Tuning a minibinder against the glycine cleavage system H protein

The target is the glycine cleavage system H protein from Bdellovibrionales: MGFHVPEDLYYTKEHEWAQVDENIVTVGLTEFAQDQLGEVVYVDLPEEGQKVTQGQTFGVVESVKAVSDLFAPVSGTVIEVNSSLLDDPSSLNDDPNNDGWLVRIEMDSEKELANLLRAPEYKKLISEK

The starting design is a 68-residue helical minibinder: LRAAEKAIRRGFAALMIRSLQEGVNLSAEEIDRILSEYFPEEEKHPELRAKMDKLTENFARRLERNLQ

Co-folded model of the target and the binder:
């Protein structure tokens, strides 16, 4: 019944995960988020080179149940987009922590990581739902 | 070309949402027929036709999975 929440990731209160490798941050939706959304049918993602700001929207995901904004976990420049999701977003449902990644951001400052949640805090957030 | 690709993806998404909400199962052939009427000029372009074929295949698979 519990959702998988990898210990080595950062999380937003808006249910995005962030994997940090030096100054490159890979972003996706948590298993909890995809469960709440249901079958994802459409994703709108930014272009490579676009700037994003921590806590502001960078894209949109649409499911059969809802339309939800995607919020940037860190400020920076989008350097890669998972273009396979544009044609077939099912990986967001089927493998949200791996194949379902959304964008990679070259972060402006690692100081912003202090604003994010780690796994214990995120687990508490989703257990109170 | 990118604007056309986005419009095609939006059209497929809209049809998929409606089909899932109404419980209407569509075959790949039916999906192709419907969307080809919406994008008659776009399907004449090889790159866009290929995109539509892939979306149709994915769409049919996901409908069957969700409506079974």
């Amino acid at each position: 019944m519990g959702f998988h929440v990898p210990e080595d990731l950062y999380y937003t209160k808006e249910h995005e995960w962030a994997q940090v490798d030096e100054n490159i941050v890979t972003v996706g939706l948590t298993e909890f988020a995809q469960d709440q959304l249901g079958e994802v049918v459409y994703v709108d993602l930014p272009e490579e080179g676009q700037k994003v700001t921590q806590g502001q929207t960078f894209g949109v995901v649409e499911s059969v149940k809802a339309v939800s904004d995607l919020f940037a976990p860190v400020s920076g420049t989008v350097i890669e987009v998972n273009s396979s999701l544009l044609d077939d977003p099912s990986s967001l449902n089927d493998d949200p922590n791996n194949d379902g990644w959304l964008v990679r951001i070259e972060m402006d400052s690692e100081k912003e990581l202090a604003n994010l949640l780690r796994a214990p805090e995120y687990k508490k957030l989703i257990s109170e739902k | 070309l990118r604007a056309a690709e986005k419009a095609i993806r939006r059209g497929f998404a809209a049809l998929m949402i409606r089909s899932l909400q109404e419980g209407v199962n569509l075959s790949a052939e039916e999906i192709d027929r419907i969307l080809s009427e919406y994008f008659p000029e776009e399907e004449k372009h090889p790159e866009l036709r290929a995109k539509m074929d892939k979306l149709t295949e994915n769409f049919a698979r996901r409908l069957e999975r969700n409506l079974q």

The site on the target is rich in acidic residues. Its strands supply Val41, Tyr42, Asp44, Glu62 and Ser63, and its loops supply Glu39, Val40, Glu47, Val64 and Asp88. Leu86, Asp87, Pro89, Ser90, Asn93 and Asp94 lie in helices. The binder meets this surface with its first and fourth helices.

Nothing here is measured: every structure and outcome is computed. Each candidate is made from the best design so far, called the baseline, and compared with it.

Gain, loss or no change from R10K? Prediction: no real change. In the binder's first helix, Arg10 rests against the target's Tyr42 and forms a salt bridge with Glu62. Lysine keeps the Tyr42 contact but gives up the bridge, while the binder's Asn58 picks up a hydrogen bond to the backbone of target Asp87. Either the bridge matters little or the new bond offsets it. Arg10 stays.

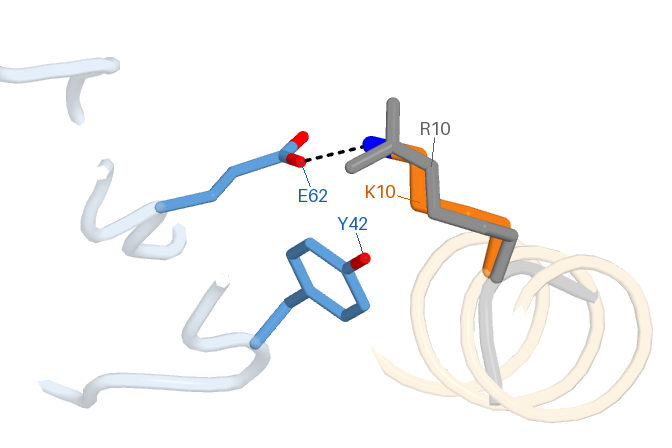
R10K beside target Tyr42 and Glu62, with the old side chain in gray, the new one in orange and the target's residues in blue. The close-ups each come from a single predicted structure, whose polar contacts are dashed; the text follows the consensus of the predictions, so the two can differ.

Should we expect K51Y to boost binding? Prediction: yes, a boost is likely. Lys51, in the binder's fourth helix, lies against the target's Asp87 and pairs with its charge. Tyrosine also lies against Asp87, but offers a hydrogen bond instead. An exposed salt bridge competes with water and restrains a flexible chain, so a rigid ring carrying a hydroxyl may be the better bargain. Y51 becomes part of the baseline.

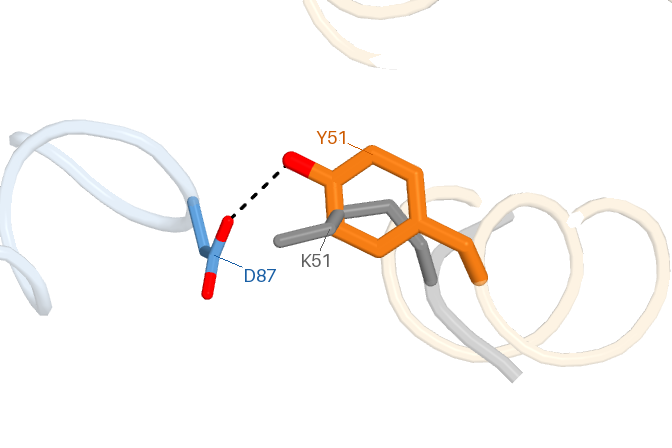
K51Y beside target Asp87.

What is the net effect of I17K on binding? Prediction: a net gain. Ile17, in the binder's first helix, touches the target's Val41, Glu62 and Val64. Lysine still reaches both valines and adds a salt bridge to Glu62, and the binder's Gln21 settles against Val64. Lysine plausibly suits this mixed patch because it has a hydrocarbon stem for the valines and a positive tip for the acid. The mutation is carried forward.

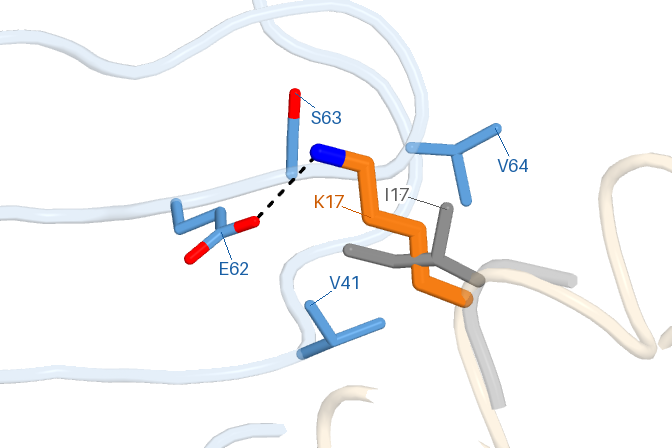
I17K with target Val41, Glu62, Ser63 and Val64.

Gain, loss or no change from A13T? Prediction: a large loss. The binder's Ala13 sits in the first helix, tucked against the target's Val41 and Tyr42. With threonine, no reliable bound arrangement emerges, so there are no new contacts to read. A likely reason is that the space fits a methyl group but not a branched, partly polar side chain. Ala13 stays.

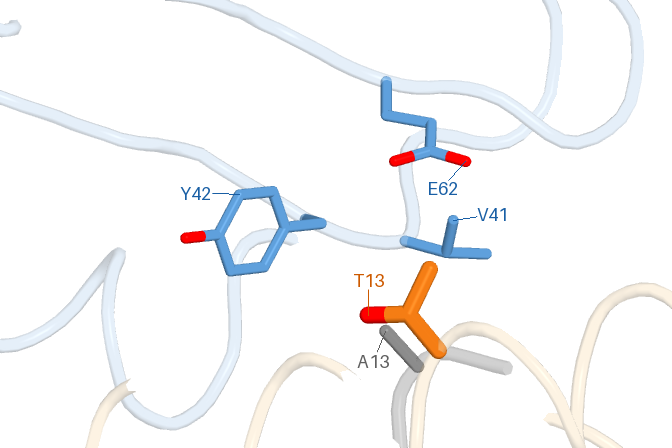
A13T with target Val41, Tyr42 and Glu62.

Should we expect R62F to boost binding? Prediction: no, expect a steep decline. From the fourth helix, the binder's Arg62 forms a salt bridge with the target's Glu39, touches Ser90, and hydrogen bonds to Asn93 and the backbone of Val40. The phenylalanine candidate cannot be placed on the target with confidence. Its ring has neither a charge nor a hydrogen bond donor, which probably leaves these polar groups without a partner. The baseline keeps arginine.

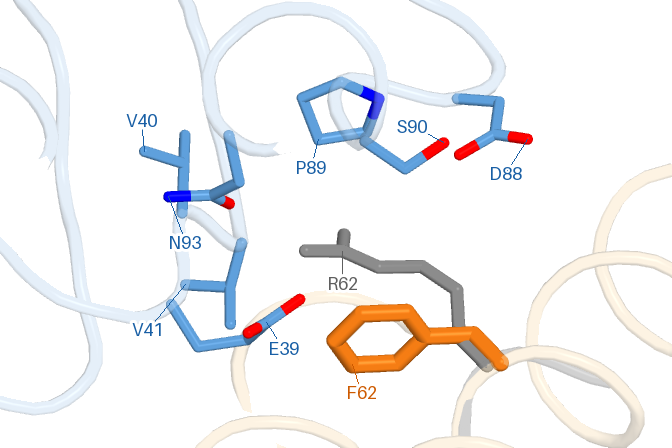
R62F laid onto the earlier design's pose, with target residues including Glu39, Val40, Ser90 and Asn93.

What is the net effect of Y38E on binding? Prediction: essentially none. Position 38 is in the binder's second helix, and neither tyrosine nor glutamate makes lasting contact with the target. The binder's Lys17 slips off target Val41 at no evident cost. A negative charge seems tolerable this far from the acidic site, but the mutation is not kept.

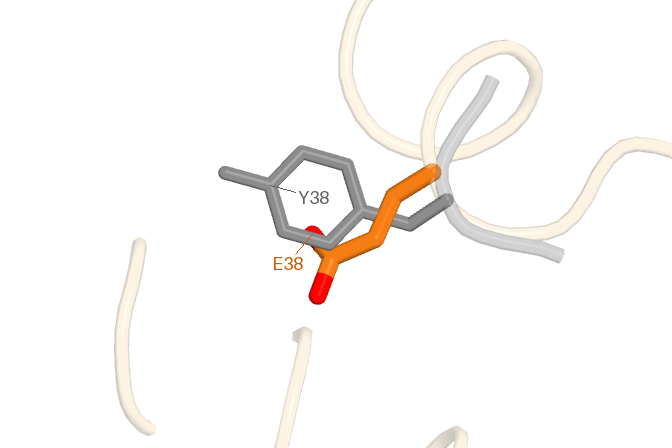
Y38E, with no target residue close enough to draw.

Gain, loss or no change from G11A? Prediction: no appreciable change. Gly11 is in the binder's first helix but does not engage the target, and neither does its replacement. Alanine generally favors a helix more than glycine does, yet any such benefit fails to show here. The baseline is unchanged.

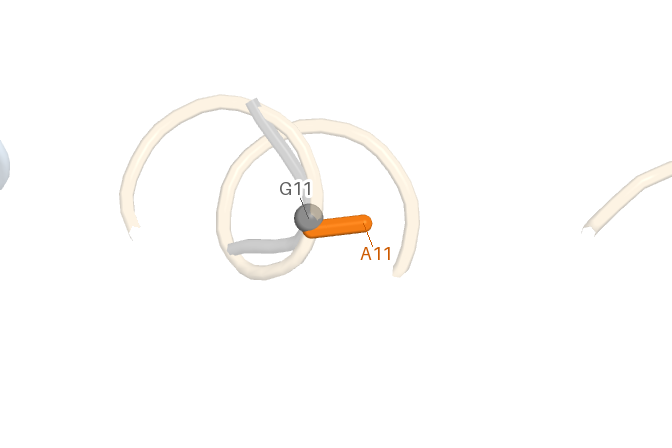
G11A, with no target residue near enough to show.

Should we expect E64A and N66L together to boost binding? Prediction: yes, a boost is likely. Both are in the binder's fourth helix, where position 64 has no stable target contact before or after. Asn66 touches and hydrogen bonds to the target's Glu39, whereas leucine only leans on it. The binder's Lys17 also loses target Val41, its Gln21 loses Val64, and its Arg61 loses a salt bridge to Asp88.

The contacts therefore do not explain the gain. Removing a negative charge may help near an acidic target, and leucine suits a helix better than asparagine, but neither mutation can be credited alone. Both join the baseline.

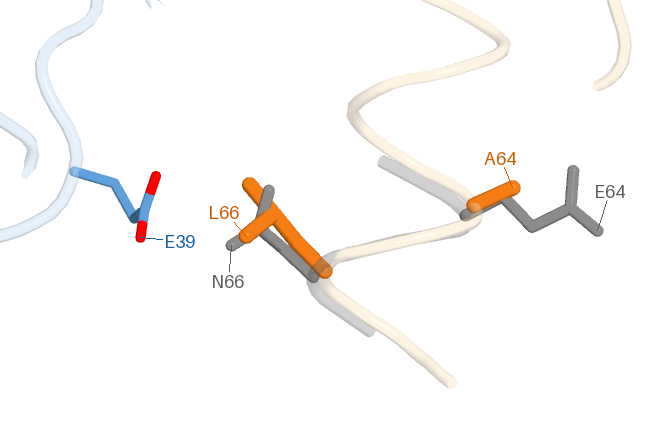
N66L and E64A, with target Glu39.

What is the net effect of L55N on binding? Prediction: a large net loss. Leu55, in the binder's fourth helix, presses against the target's Asp87. With asparagine, the model finds no convincing complex. A polar residue might look like a natural partner for aspartate, but leucine's nonpolar bulk and its preference for helices probably matter more. Leu55 stays.

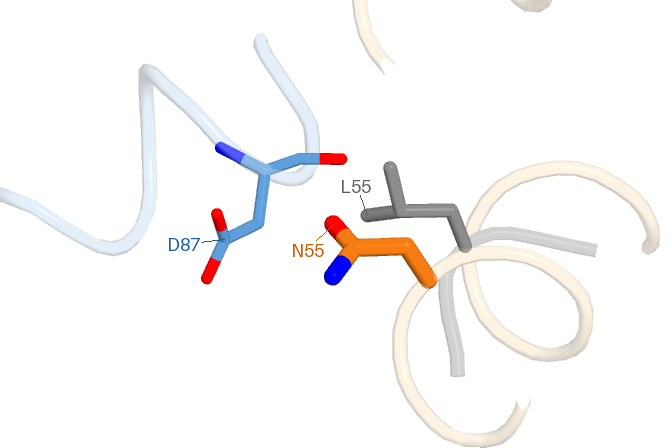
L55N laid onto the earlier design's pose, beside target Asp87.

Gain, loss or no change from K54E with L66M? Prediction: a large loss. In the fourth helix, the binder's Lys54 touches the target's Asp87 and forms a salt bridge with it, and glutamate puts a like charge there instead. Met66 lies against target Glu39 as leucine does. The binder's Arg62 gains a bridge to Asp88 but loses its bond to Asn93, and its Arg65 loses a bridge to Asp94. Repulsion is an obvious suspect, though methionine may share the blame. Neither mutation is kept.

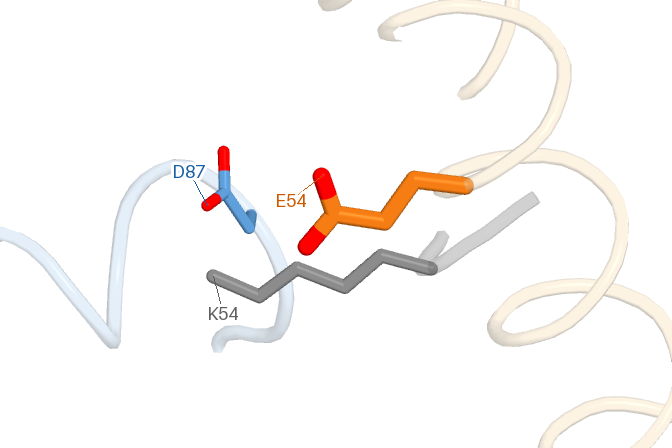
K54E beside target Asp87.

Should we expect K17I with Y51K to boost binding? Prediction: no, expect a sharp decline. This candidate restores the starting residues at both binder positions. Ile17 touches the target's Val41 and Val64 but has no bridge to Glu62, and Lys51 trades tyrosine's snug, hydrogen-bonded contact with Asp87 for a salt bridge. The binder's Leu20 also comes away from Val64. The loss cannot be divided between the mutations, but it agrees with the earlier gains from Lys17 and Tyr51, which both stay.

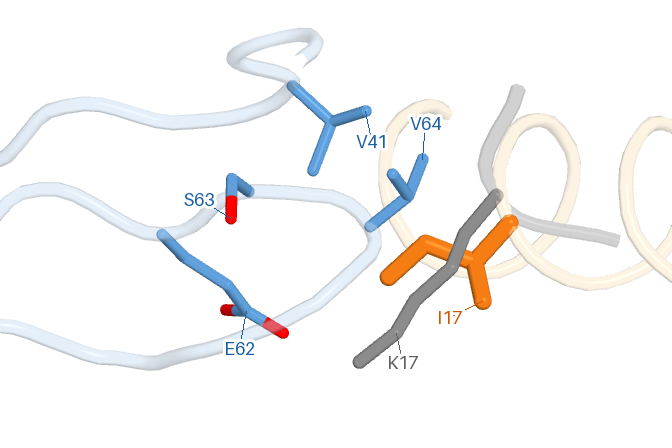
K17I with target Val41, Glu62, Ser63 and Val64.

What is the net effect of L66V on binding? Prediction: a net loss. Near the end of the binder's fourth helix, valine touches the target's Glu39 just as leucine does, and the binder's Lys17 even regains Val41. The contacts offer no clear cause. Valine is shorter and branches next to the backbone, so it may fit less closely or weaken the helix. Leu66 stays.

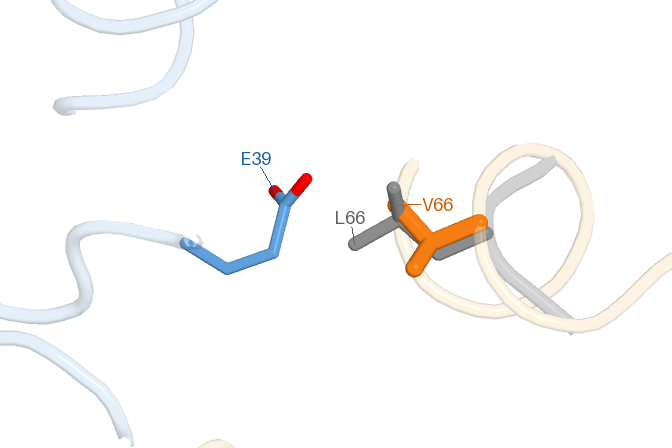
L66V beside target Glu39.

Gain, loss or no change from K6N? Prediction: a loss. Lys6, early in the binder's first helix, forms a salt bridge with the target's Asp44. Asparagine is shorter and neutral, and only grazes Tyr42. The missing charge pair is the simplest explanation, and the baseline keeps lysine.

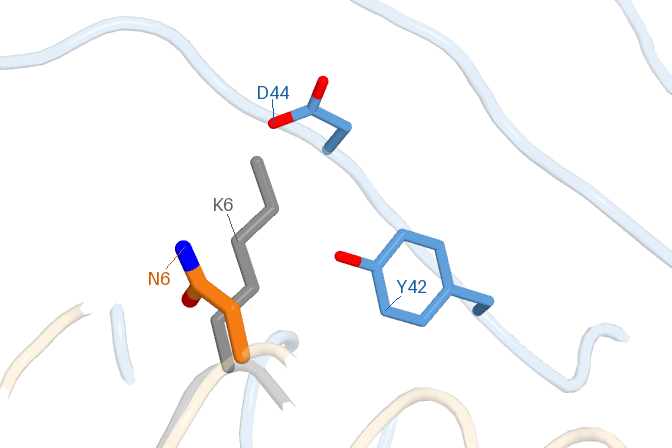
K6N with target Tyr42 and Asp44.

Should we expect L20V to boost binding? Prediction: no, expect a decline. The binder's Leu20, in the first helix, makes a hydrophobic contact with the target's Val64. Valine keeps that contact, so the pairing alone does not account for the result. As at position 66, shorter reach or a poorer fit to a helix could be responsible. Leu20 stays.

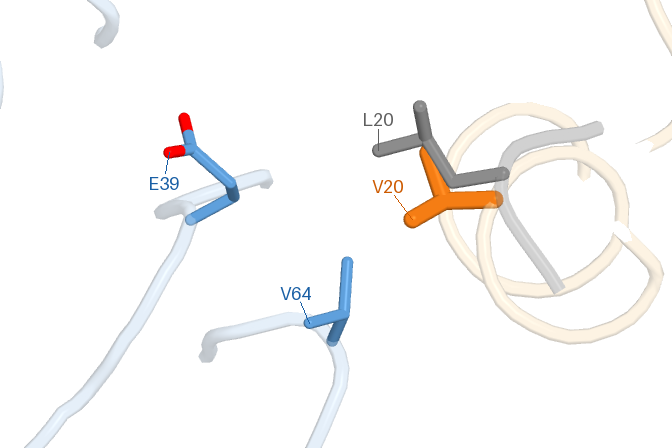
L20V with target Glu39 and Val64.

What is the net effect of Y51F with L66M on binding? Prediction: a large net loss. Lacking a hydroxyl, the binder's Phe51 cannot hydrogen bond to the target's Asp87 and hardly meets it, while Met66 stays against Glu39. The binder's Lys54 no longer nestles against Asp87, and its Arg62 loses Asn93. New salt bridges from binder Arg9 to Asp87 and Arg61 to Asp88, plus a hydrogen bond from Arg9 to the backbone of target Leu86, do not make up the difference. Either mutation could contribute, and neither is kept.

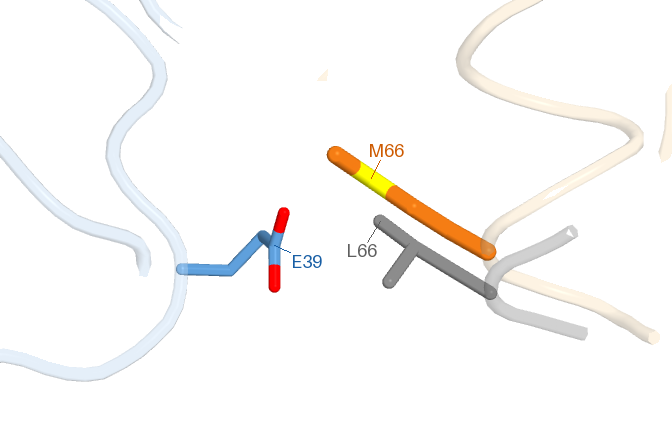
L66M beside target Glu39.

Gain, loss or no change from R62Y? Prediction: a large loss. The binder's Arg62 ties the fourth helix to the target's Glu39, Val40, Ser90 and Asn93. Tyrosine, like phenylalanine, yields no dependable bound structure. A hydroxyl on a ring apparently cannot replace arginine's charge, flexibility and spread of hydrogen bond donors. Arg62 stays.

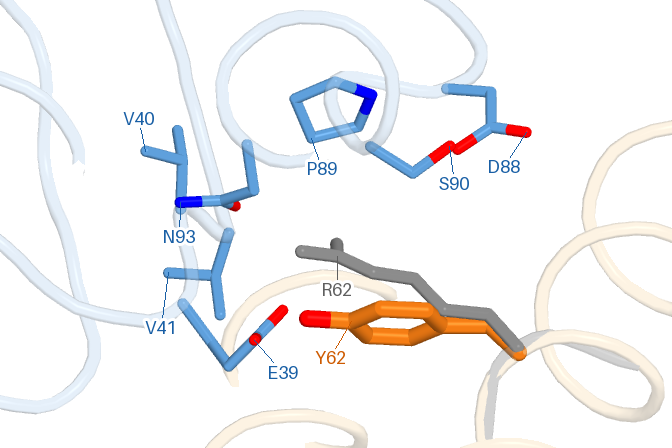
R62Y laid onto the earlier design's pose, with target residues including Glu39, Val40, Ser90 and Asn93.

Should we expect Y51F alone to boost binding? Prediction: no, expect a decline. The binder's Phe51 again loses the hydrogen bond to the target's Asp87 and only brushes it, while the binder's Arg9 again reaches Asp87 and the Leu86 backbone. This isolates the hydroxyl and suggests that it is central to tyrosine's advantage. The decline is milder than with L66M added, so methionine appears to carry its own cost. Tyr51 stays.

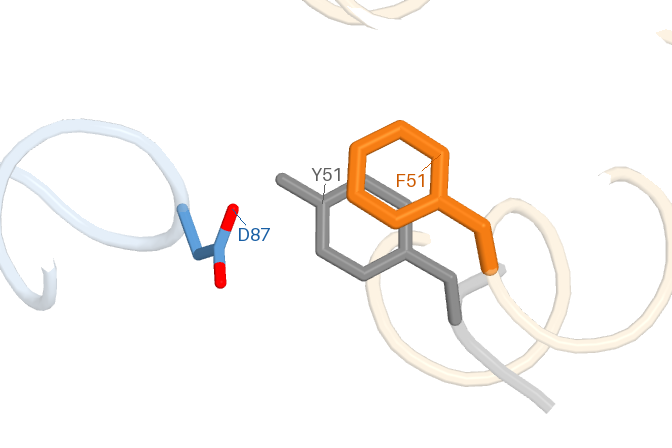
Y51F beside target Asp87.

The best design overall carries I17K, K51Y, E64A and N66L. It has a confidently modelled interface and is predicted to bind far better than the starting design: LRAAEKAIRRGFAALMKRSLQEGVNLSAEEIDRILSEYFPEEEKHPELRAYMDKLTENFARRLARLLQ

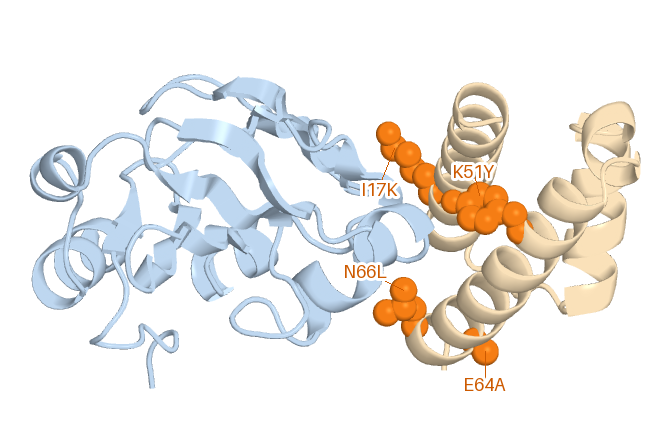
The final complex, with the target in pale blue, the binder in pale orange and the side chains that differ from the start as orange spheres.

So what does this target want? The predictions favor positive charges placed against its acids, with well-fitted nonpolar residues between them. On the binder's first helix, that means Lys6 for target Asp44, Lys17 for Glu62 and Val64, a small Ala13 against Val41 and Tyr42, and Leu20 on Val64. Binder position 10 accepts arginine or lysine. The binder's Arg2, Arg9 and Met16 also meet the target, but are untested.

On the binder's fourth helix, the predictions favor Arg62 for the polar cluster around target Glu39, with Leu66 alongside and the untested Arg65 paired with Asp94. Target Asp87 is best served by the binder's hydroxyl-bearing Tyr51, nonpolar Leu55 and, probably, positive Lys54.

At the binder's positions, the predictions argue against threonine at 13, aromatic rings at 62, asparagine at 6 or 55, valine at 20 or 66, and phenylalanine at 51. Methionine at 66 and an acid at 54 also look unfavorable, though both are seen only in paired mutations. The substitutions at 11 and 38, which do not touch the target, make little predicted difference.